Shaping an antibody Fv against phosphocarrier protein NPr

This site on the bacterial phosphocarrier protein NPr poses a mixed chemical problem. It is mostly helical, with acidic side chains scattered among alanines and a few larger hydrophobic residues. A binder has to cover the nonpolar surface while leaving each carboxylate either in water or with a polar partner.

Target sequence: MTKCTLKIVNEKGLHARASAKLVEVVEAFDAQAEVAKDGMSASGDSIMGLLMLAASKGTFIDVETSGPDAEALAEALTALVADKFGEGA

Starting design: VH: EVKLVESGGGLVQPGGSLRLSCATSGFDFEYFYMAWVRQPPGKALEWLAFIRTTLRSYTTDYSASVKGRFTISRDNSQSILYLQMNTLRAEDSATYYCARVNAVYYPMDYWGQGTLVTVSA VL: QVLMTQTPLSLPVSLGDQASISCRSSQSIDVSNPFNSLEWYLQKPGQSPKLLIYKASNRFSGVPDRFSGSGSGTDFTLKISRVEAEDLGVYYCFQNIDGQGTFGGGTKLEIK

Structure prediction before any mutation:
């Protein structure tokens, strides 16, 4: 089980396209992710759940990964968020 | 914008040493793997080395062609990647590129402009 | 070490043609494994390489949809549906299994 806290740095935050990219990455690994913000949590494989967190630029999400690929998934999600979900902004 | 700039290339005699630098900006360097790739004039690209992040304890991989002679390293506080090249040979003459490696599926997604190394007696 | 064999070495085309570039690996590459790399790069004349395709078929951000990658096992293909002048240059496939990356020998896309 791996835990990390990620700062949202893209302009649109964890919106539909960013949430979809996050889910895609989670589903590629033999692992699970739980994403939490402000006392709410969502499975890393639920676009709708991630959207309901309302994580905007400058806010933080807490990510907990588990399973055989837990560390690799945590690292991939850290890079994805740090790369602004590939959105340039 | 993501930017990588190599420096430190030049002319060196066989058996000599050089240290290449790759200055980076526009991304949080500490969260990305980094790589060195070279290209001899008119030849194909050759991957040389790979260095991981703090989460992976900065583990490295090297191609057989440079293992034991070249050392990849990184300074996260300055956002600089290095390649220490020792025991240089004529066949090491090439343009040397640094590249950012994304931990999402590990592509070399952004590259520098390259720095030329010429090993000649 | 996994060897990557690209064909053809040179691919002369007219603008607007479809182009197809093949890359064959000396051992099977399971692209569904998130730790295995299979990528295509373009190096335009006088420029550094740029990522086009990762995981055999995923286009990198900003890459036009006329580029498509496909394949599995030992056989991988890059297709360009309608070649444009900015597509000219040398294409490289790349694999990484177990931290040991190798490029193919390159395919030069050039005007007839």
């Amino acid at each position: 089980m791996t835990k990390c806290t990620l700062k949202i740095v893209n302009e649109k935050g964890l919106h539909a396209r960013a949430s979809a990219k996050l889910v895609e990455v989670v589903e590629a690994f033999d692992a699970q992710a739980e994403v939490a913000k402000d006392g709410m949590s969502a499975s890393g494989d639920s676009i709708m759940g991630l959207l309901m967190l309302a994580a905007s630029k400058g806010t933080f999400i807490d990510v907990e990964t588990s399973g055989p690929d837990a560390e690799a998934l945590a690292e991939a999600l850290t890079a994805l968020v740090a790369d602004k979900f590939g959105e340039g902004a | 914008e993501v930017k990588l700039v190599e420096s430190g290339g030049g002319l060196v005699q066989p058996g000599g040493s050089l240290r290449l630098s790759c200055a980076t900006s526009g991304f949080d360097f500490e969260y990305f793997y980094m790589a060195w790739v070279r290209q001899p004039p008119g030849k194909a690209l050759e991957w040389l080395a790979f260095i991981r992040t703090t989460l992976r304890s900065y583990t490295t991989d090297y191609s057989a062609s440079v293992k034991g002679r070249f050392t990849i390293s990184r300074d996260n506080s300055q956002s600089i990647l290095y390649l220490q090249m020792n025991t240089l040979r004529a066949e090491d003459s090439a343009t040397y590129y640094c590249a950012r490696v994304n931990a999402v599926y590990y592509p070399m997604d952004y590259w520098g402009q390259g720095t030329l190394v010429t090993v000649s007696a | 070490q996994v060897l990557m064999t690209q064909t053809p070495l040179s691919l002369p085309v007219s603008l607007g043609d479809q182009a197809s570039i093949s890359c064959r690996s000396s051992q099977s590459i399971d692209v569904s494994n998130p730790f295995n790399s299979l990528e295509w790069y373009l190096q335009k004349p006088g420029q550094s390489p740029k990522l086009l395709i990762y995981k055999a078929s995923n286009r990198f951000s900003g890459v036009p949809d006329r580029f498509s990658g496909s394949g599995s096992g030992t056989d991988f293909t890059l297709k360009i549906s309608r070649v444009e002048a900015e597509d000219l240059g040398v294409y490289y496939c790349f694999q990484n299994i177990d931290g040991q990356g190798t490029f193919g020998g390159g395919t030069k896309l050039e005007i007839k």

All structures and binding effects here come from computation, so experiments might tell a different story. Binder residues are marked VH or VL, and the rest belong to NPr. Numbering is sequential along each chain and follows no antibody scheme. Each step makes its swaps on the running best, initially the starting design.

Step 1. VH Y33→Q and VH R56→Q replace two residues that lie against NPr E75, the tyrosine forming a hydrogen bond and the arginine a salt bridge. Is this variant predicted to bind worse than the running best? Result: Yes, far worse, and both swaps are dropped. No reliable bound arrangement emerges. Too much of the hold on E75 probably goes at once, though neither swap can be blamed alone.

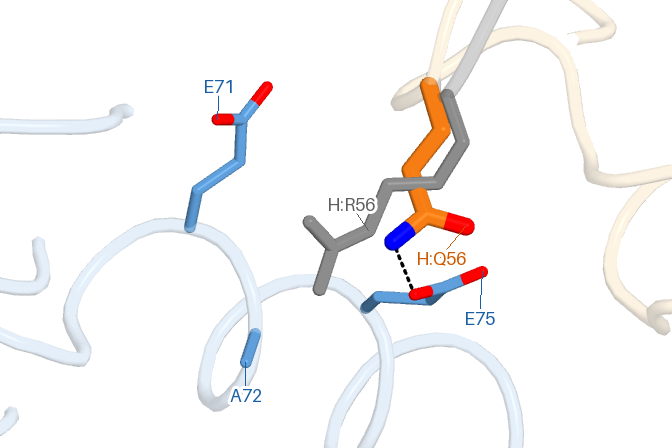
VH R56→Q beside NPr E71, A72 and E75, with the old side chain gray, the new one orange and target residues blue. These views use one predicted model apiece and draw its polar contacts as dashes; the description keeps to bonds found in a majority of the models.

Step 2. VH Y31→A removes a ring that rests on NPr T78. Does it weaken predicted binding? Result: No, it strengthens it greatly, giving a new running best. The alanine only grazes T78, A79 and A82, while VH L55 gains contact with A74. A small side chain may let the neighboring loops settle better against the helix.

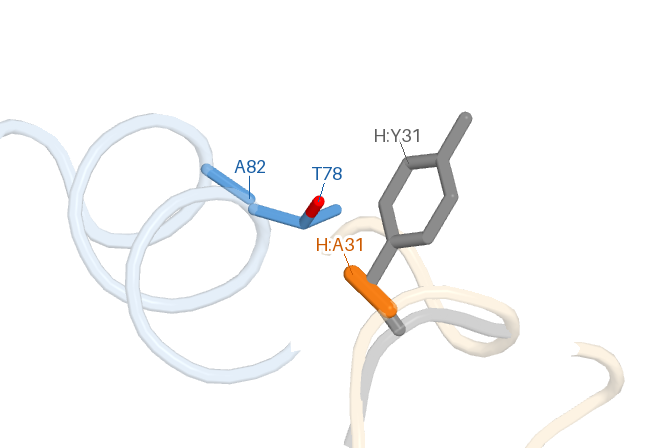
VH Y31→A with NPr T78 and A82.

Step 3. VH L55→K puts a positive charge where leucine touches NPr A74 and E75. What is the expected consequence for binding? Result: Decline. The lysine hydrogen-bonds to T78 but gives up both of leucine's contacts. Nonpolar packing seems to be worth more here than a charge, despite the nearby acids, and the running best stands.

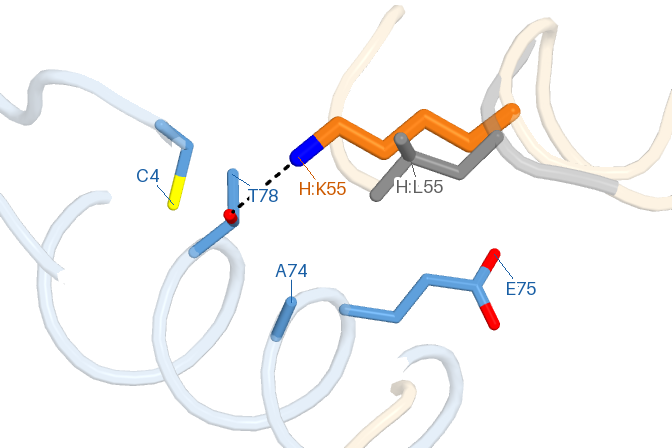
VH L55→K among NPr C4, A74, E75 and T78.

Step 4. VH L55→I exchanges the same leucine, lying on NPr A74 and E75, for its isomer. What's that likely to do to binding? Result: Likely enhance it, and the swap is carried forward. Isoleucine keeps both contacts and adds E71. Branching nearer the backbone may fit better against the alanine and the carbon stems of the two glutamates.

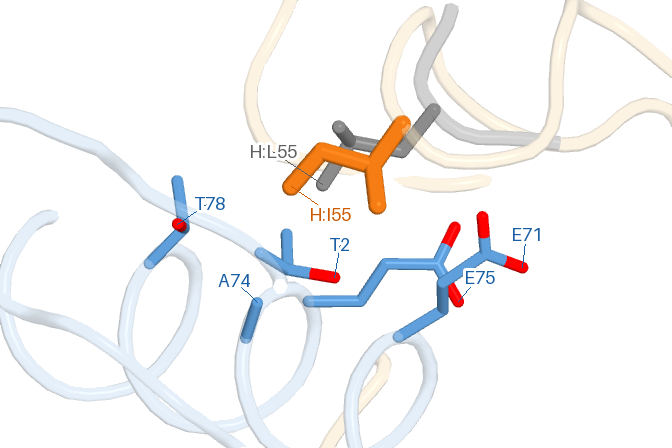
VH L55→I near NPr E71, A74, E75 and T78.

Step 5. VL P34→S replaces a proline that sits against NPr A28 and F29. Is the serine variant modelled as a worse binder than the running best? Result: Yes, much worse, so proline stays. Serine makes no lasting contact, and neighboring VL F35 loses D69 and A72. Proline probably supplies both a nonpolar surface and the loop shape that positions its neighbor.

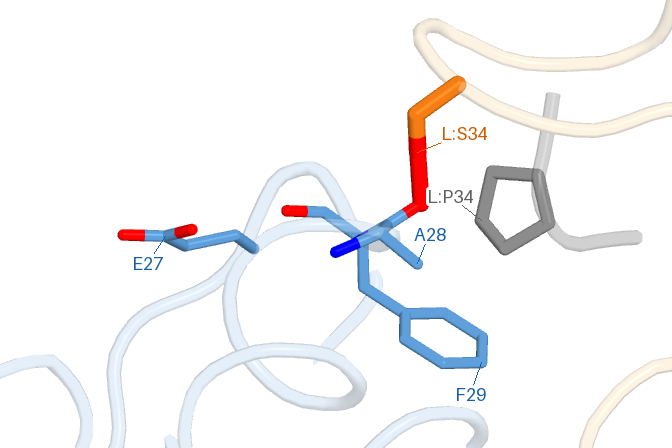
VL P34→S near NPr E27, A28 and F29, with the old binder laid onto the new pose.

Step 6. VH R56→H changes an arginine that now lies along NPr E71, A72 and E75 and forms a salt bridge with E75. Does this weaken computed binding? Result: Yes, it does, and arginine is kept. Histidine touches the same three residues, with a hydrogen bond in place of the salt bridge. Its rigid ring may fit less comfortably, but the contacts alone do not settle the cause.

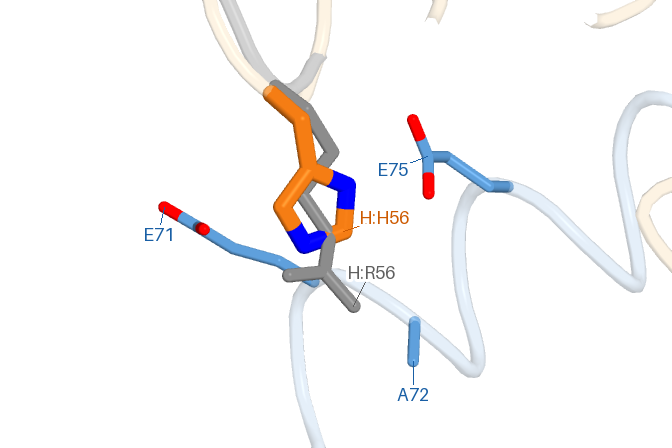
VH R56→H with NPr E71, A72 and E75.

Step 7. VH F32→W enlarges a ring that touches NPr A79 and A82, while VL F35→L removes one that touches F29, D69 and A72. What word describes the predicted effect on binding? Result: Decline, and a large one, so neither swap is kept. Tryptophan rests on D83 instead, and leucine only brushes the old ring's partners. D83 loses its salt bridge to VH R100, although it also escapes the like charge of VH D109. Both phenylalanines may be well sized for their places, but their effects cannot be separated here.

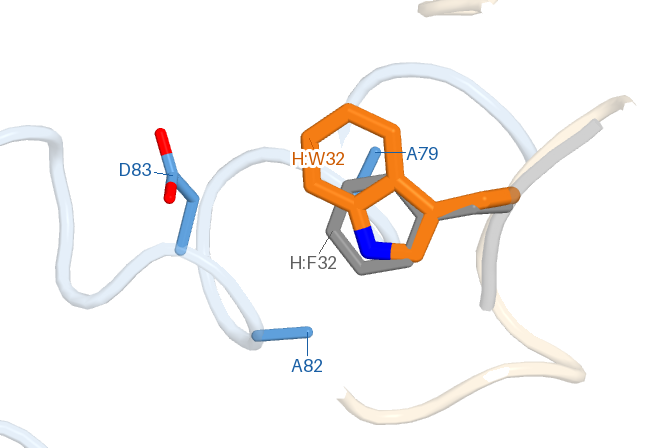
VH F32→W beside NPr A79, A82 and D83.

Step 8. VH D28→I puts a hydrophobic residue where aspartate hardly reaches NPr A82. What's the likely effect on binding? Result: Likely next to nothing, and the running best is unchanged. Isoleucine does settle against A82, but that contact may be too peripheral to matter.

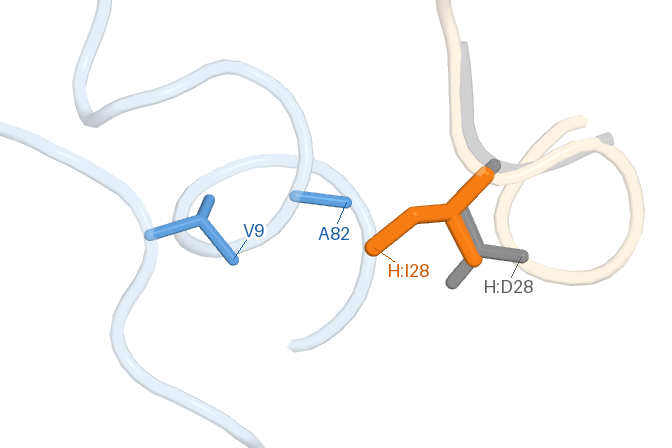
VH D28→I with NPr V9 and A82.

Step 9. VH A31→N adds an amide to the alanine, which in the running best rests on NPr T78. Is this variant expected to bind worse? Result: Yes, far worse, and it is set aside. Asparagine still touches T78, so the contacts do not explain the loss. Extra bulk and a polar group without a partner are plausible costs.

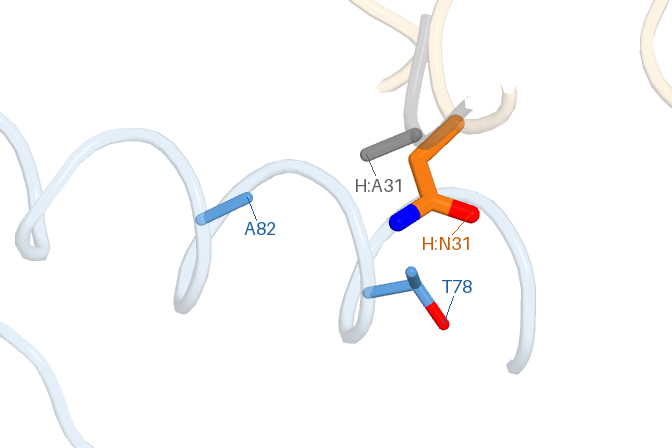
VH A31→N near NPr T78 and A82.

Step 10. VH Y33→W changes a ring that presses on and hydrogen-bonds to NPr E75, and VH Y105→N replaces one that touches A28. Does the pair weaken predicted binding? Result: No, it strengthens it, and both swaps join the running best. Tryptophan keeps both interactions with E75, while the asparagine has no stable contact. VH T53 gains packing and a backbone hydrogen bond with E75, and VH N102 gains a hydrogen bond to D83. The benefit may come from these better-placed neighbors, but neither swap can claim it alone.

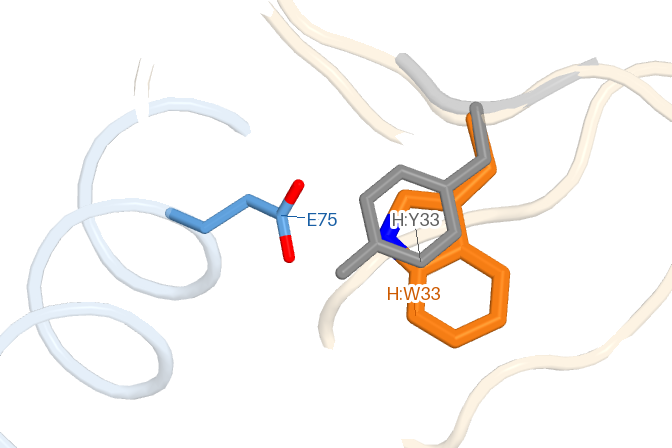
VH Y33→W beside NPr E75.

Step 11. VH N102→G changes the residue that hydrogen-bonds to NPr D83, and VL P34→Y replaces the proline on A28 and F29. What happens to modelled binding? Result: Decline. The drop is steep, no trustworthy pose is found, and both swaps are discarded. Adding glycine and removing proline could each loosen a loop, though that is conjecture.

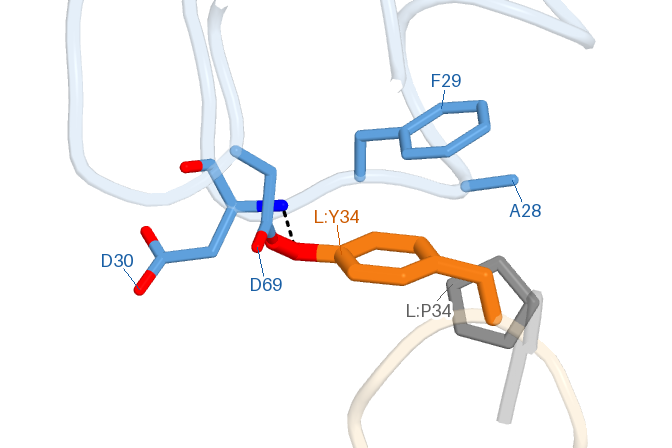
VL P34→Y with NPr A28, F29, D30 and D69.

Step 12. VH A31→L puts a larger nonpolar side chain where alanine meets NPr T78. What's this likely to do to binding? Result: Likely diminish it, so alanine remains. Leucine touches T78 and gains no other partner. With tyrosine, asparagine and leucine all behind alanine, small size appears to be what counts.

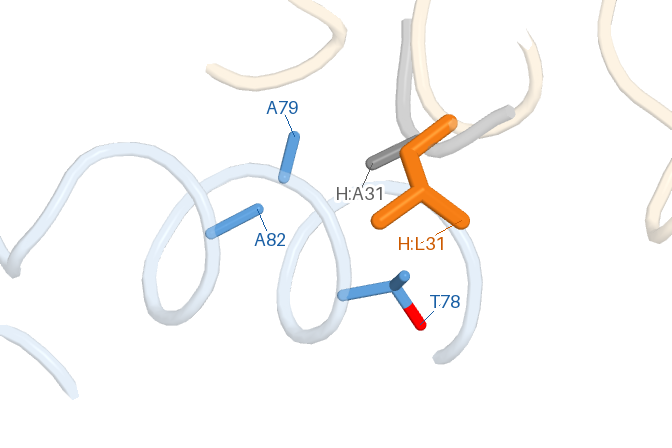
VH A31→L near NPr T78, A79 and A82.

Step 13. VH F32→I replaces the ring that now spans NPr A79, A82 and D83. Is the variant predicted to bind worse than the running best? Result: Yes, by a wide margin, and it is dropped. Isoleucine finds no steady partner. VH R100 and VH N102 lose their bonds to D83, and VH V104 loses V25, suggesting that the phenylalanine also helps seat the third VH loop.

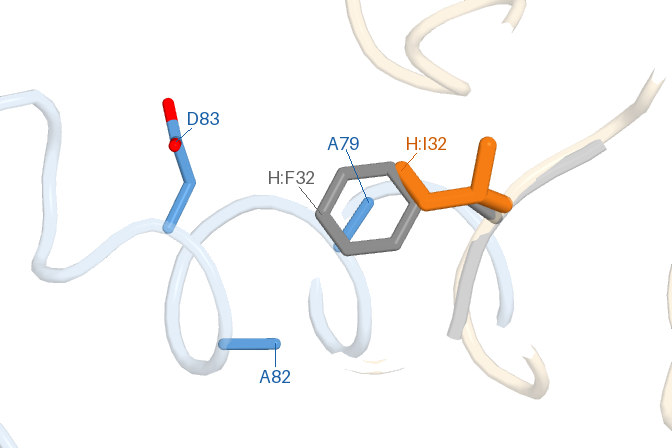
VH F32→I with NPr A79, A82 and D83.

Step 14. VH D28→S alters a residue that skims NPr A82, and VL F35→T replaces the ring against F29, D69 and A72. Do these swaps weaken computed binding? Result: Yes, severely, and neither is kept. Serine skims A82 just as aspartate does, while threonine holds none of the ring's contacts. The missing ring is the likelier cause, though this step does not isolate it.

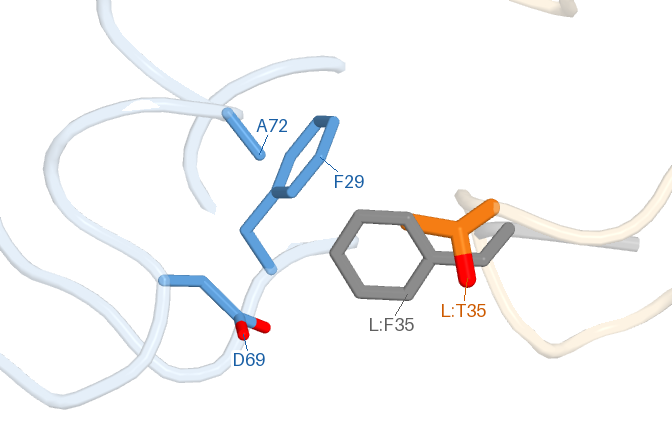
VL F35→T beside NPr F29, D69 and A72.

Step 15. VH R56→V removes the arginine that runs along NPr E71, A72 and E75 and pairs with the charge of E75. What change in binding is predicted? Result: None, or close to it, and the running best stands. Valine touches E71 and E75 without a salt bridge. That bridge seems dispensable in this design, perhaps because compact nonpolar packing compensates.

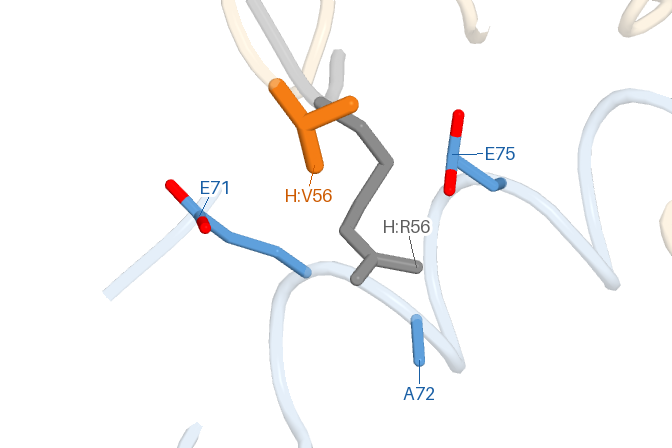
VH R56→V near NPr E71, A72 and E75.

The best design overall comes from step 10. It carries VH Y31→A, VH Y33→W, VH L55→I and VH Y105→N, and is predicted to bind far better than the start.

Final design: VH: EVKLVESGGGLVQPGGSLRLSCATSGFDFEAFWMAWVRQPPGKALEWLAFIRTTIRSYTTDYSASVKGRFTISRDNSQSILYLQMNTLRAEDSATYYCARVNAVNYPMDYWGQGTLVTVSA VL: QVLMTQTPLSLPVSLGDQASISCRSSQSIDVSNPFNSLEWYLQKPGQSPKLLIYKASNRFSGVPDRFSGSGSGTDFTLKISRVEAEDLGVYYCFQNIDGQGTFGGGTKLEIK

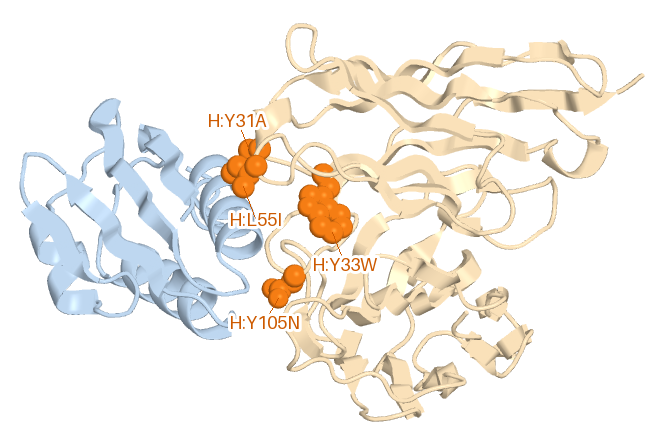
The whole final complex, with NPr pale blue, the binder pale orange and side chains that differ from the start as orange spheres.

What does NPr want from a binder? The predictions favor surrounding its E75 with packing and hydrogen bonds, supplied by an aromatic donor at VH 33 and by VH T53, with VH A103 alongside. Nearby, isoleucine is the best residue tried at VH 55, and arginine or valine serves at VH 56. NPr D83 takes polar partners from VH R100 and VH N102. The nonpolar surface is best matched by a small alanine at VH 31, phenylalanines at VH 32 and VL 35, and proline at VL 34, with VH V104 covering V25, A76 and L80.

The predictions argue against bulk at VH 31, lysine at VH 55, histidine at VH 56, paired glutamines at VH 33 and VH 56, and disturbing the proline or either phenylalanine. Acidic as this site is, they seem to reward a close fit more than positive charge alone.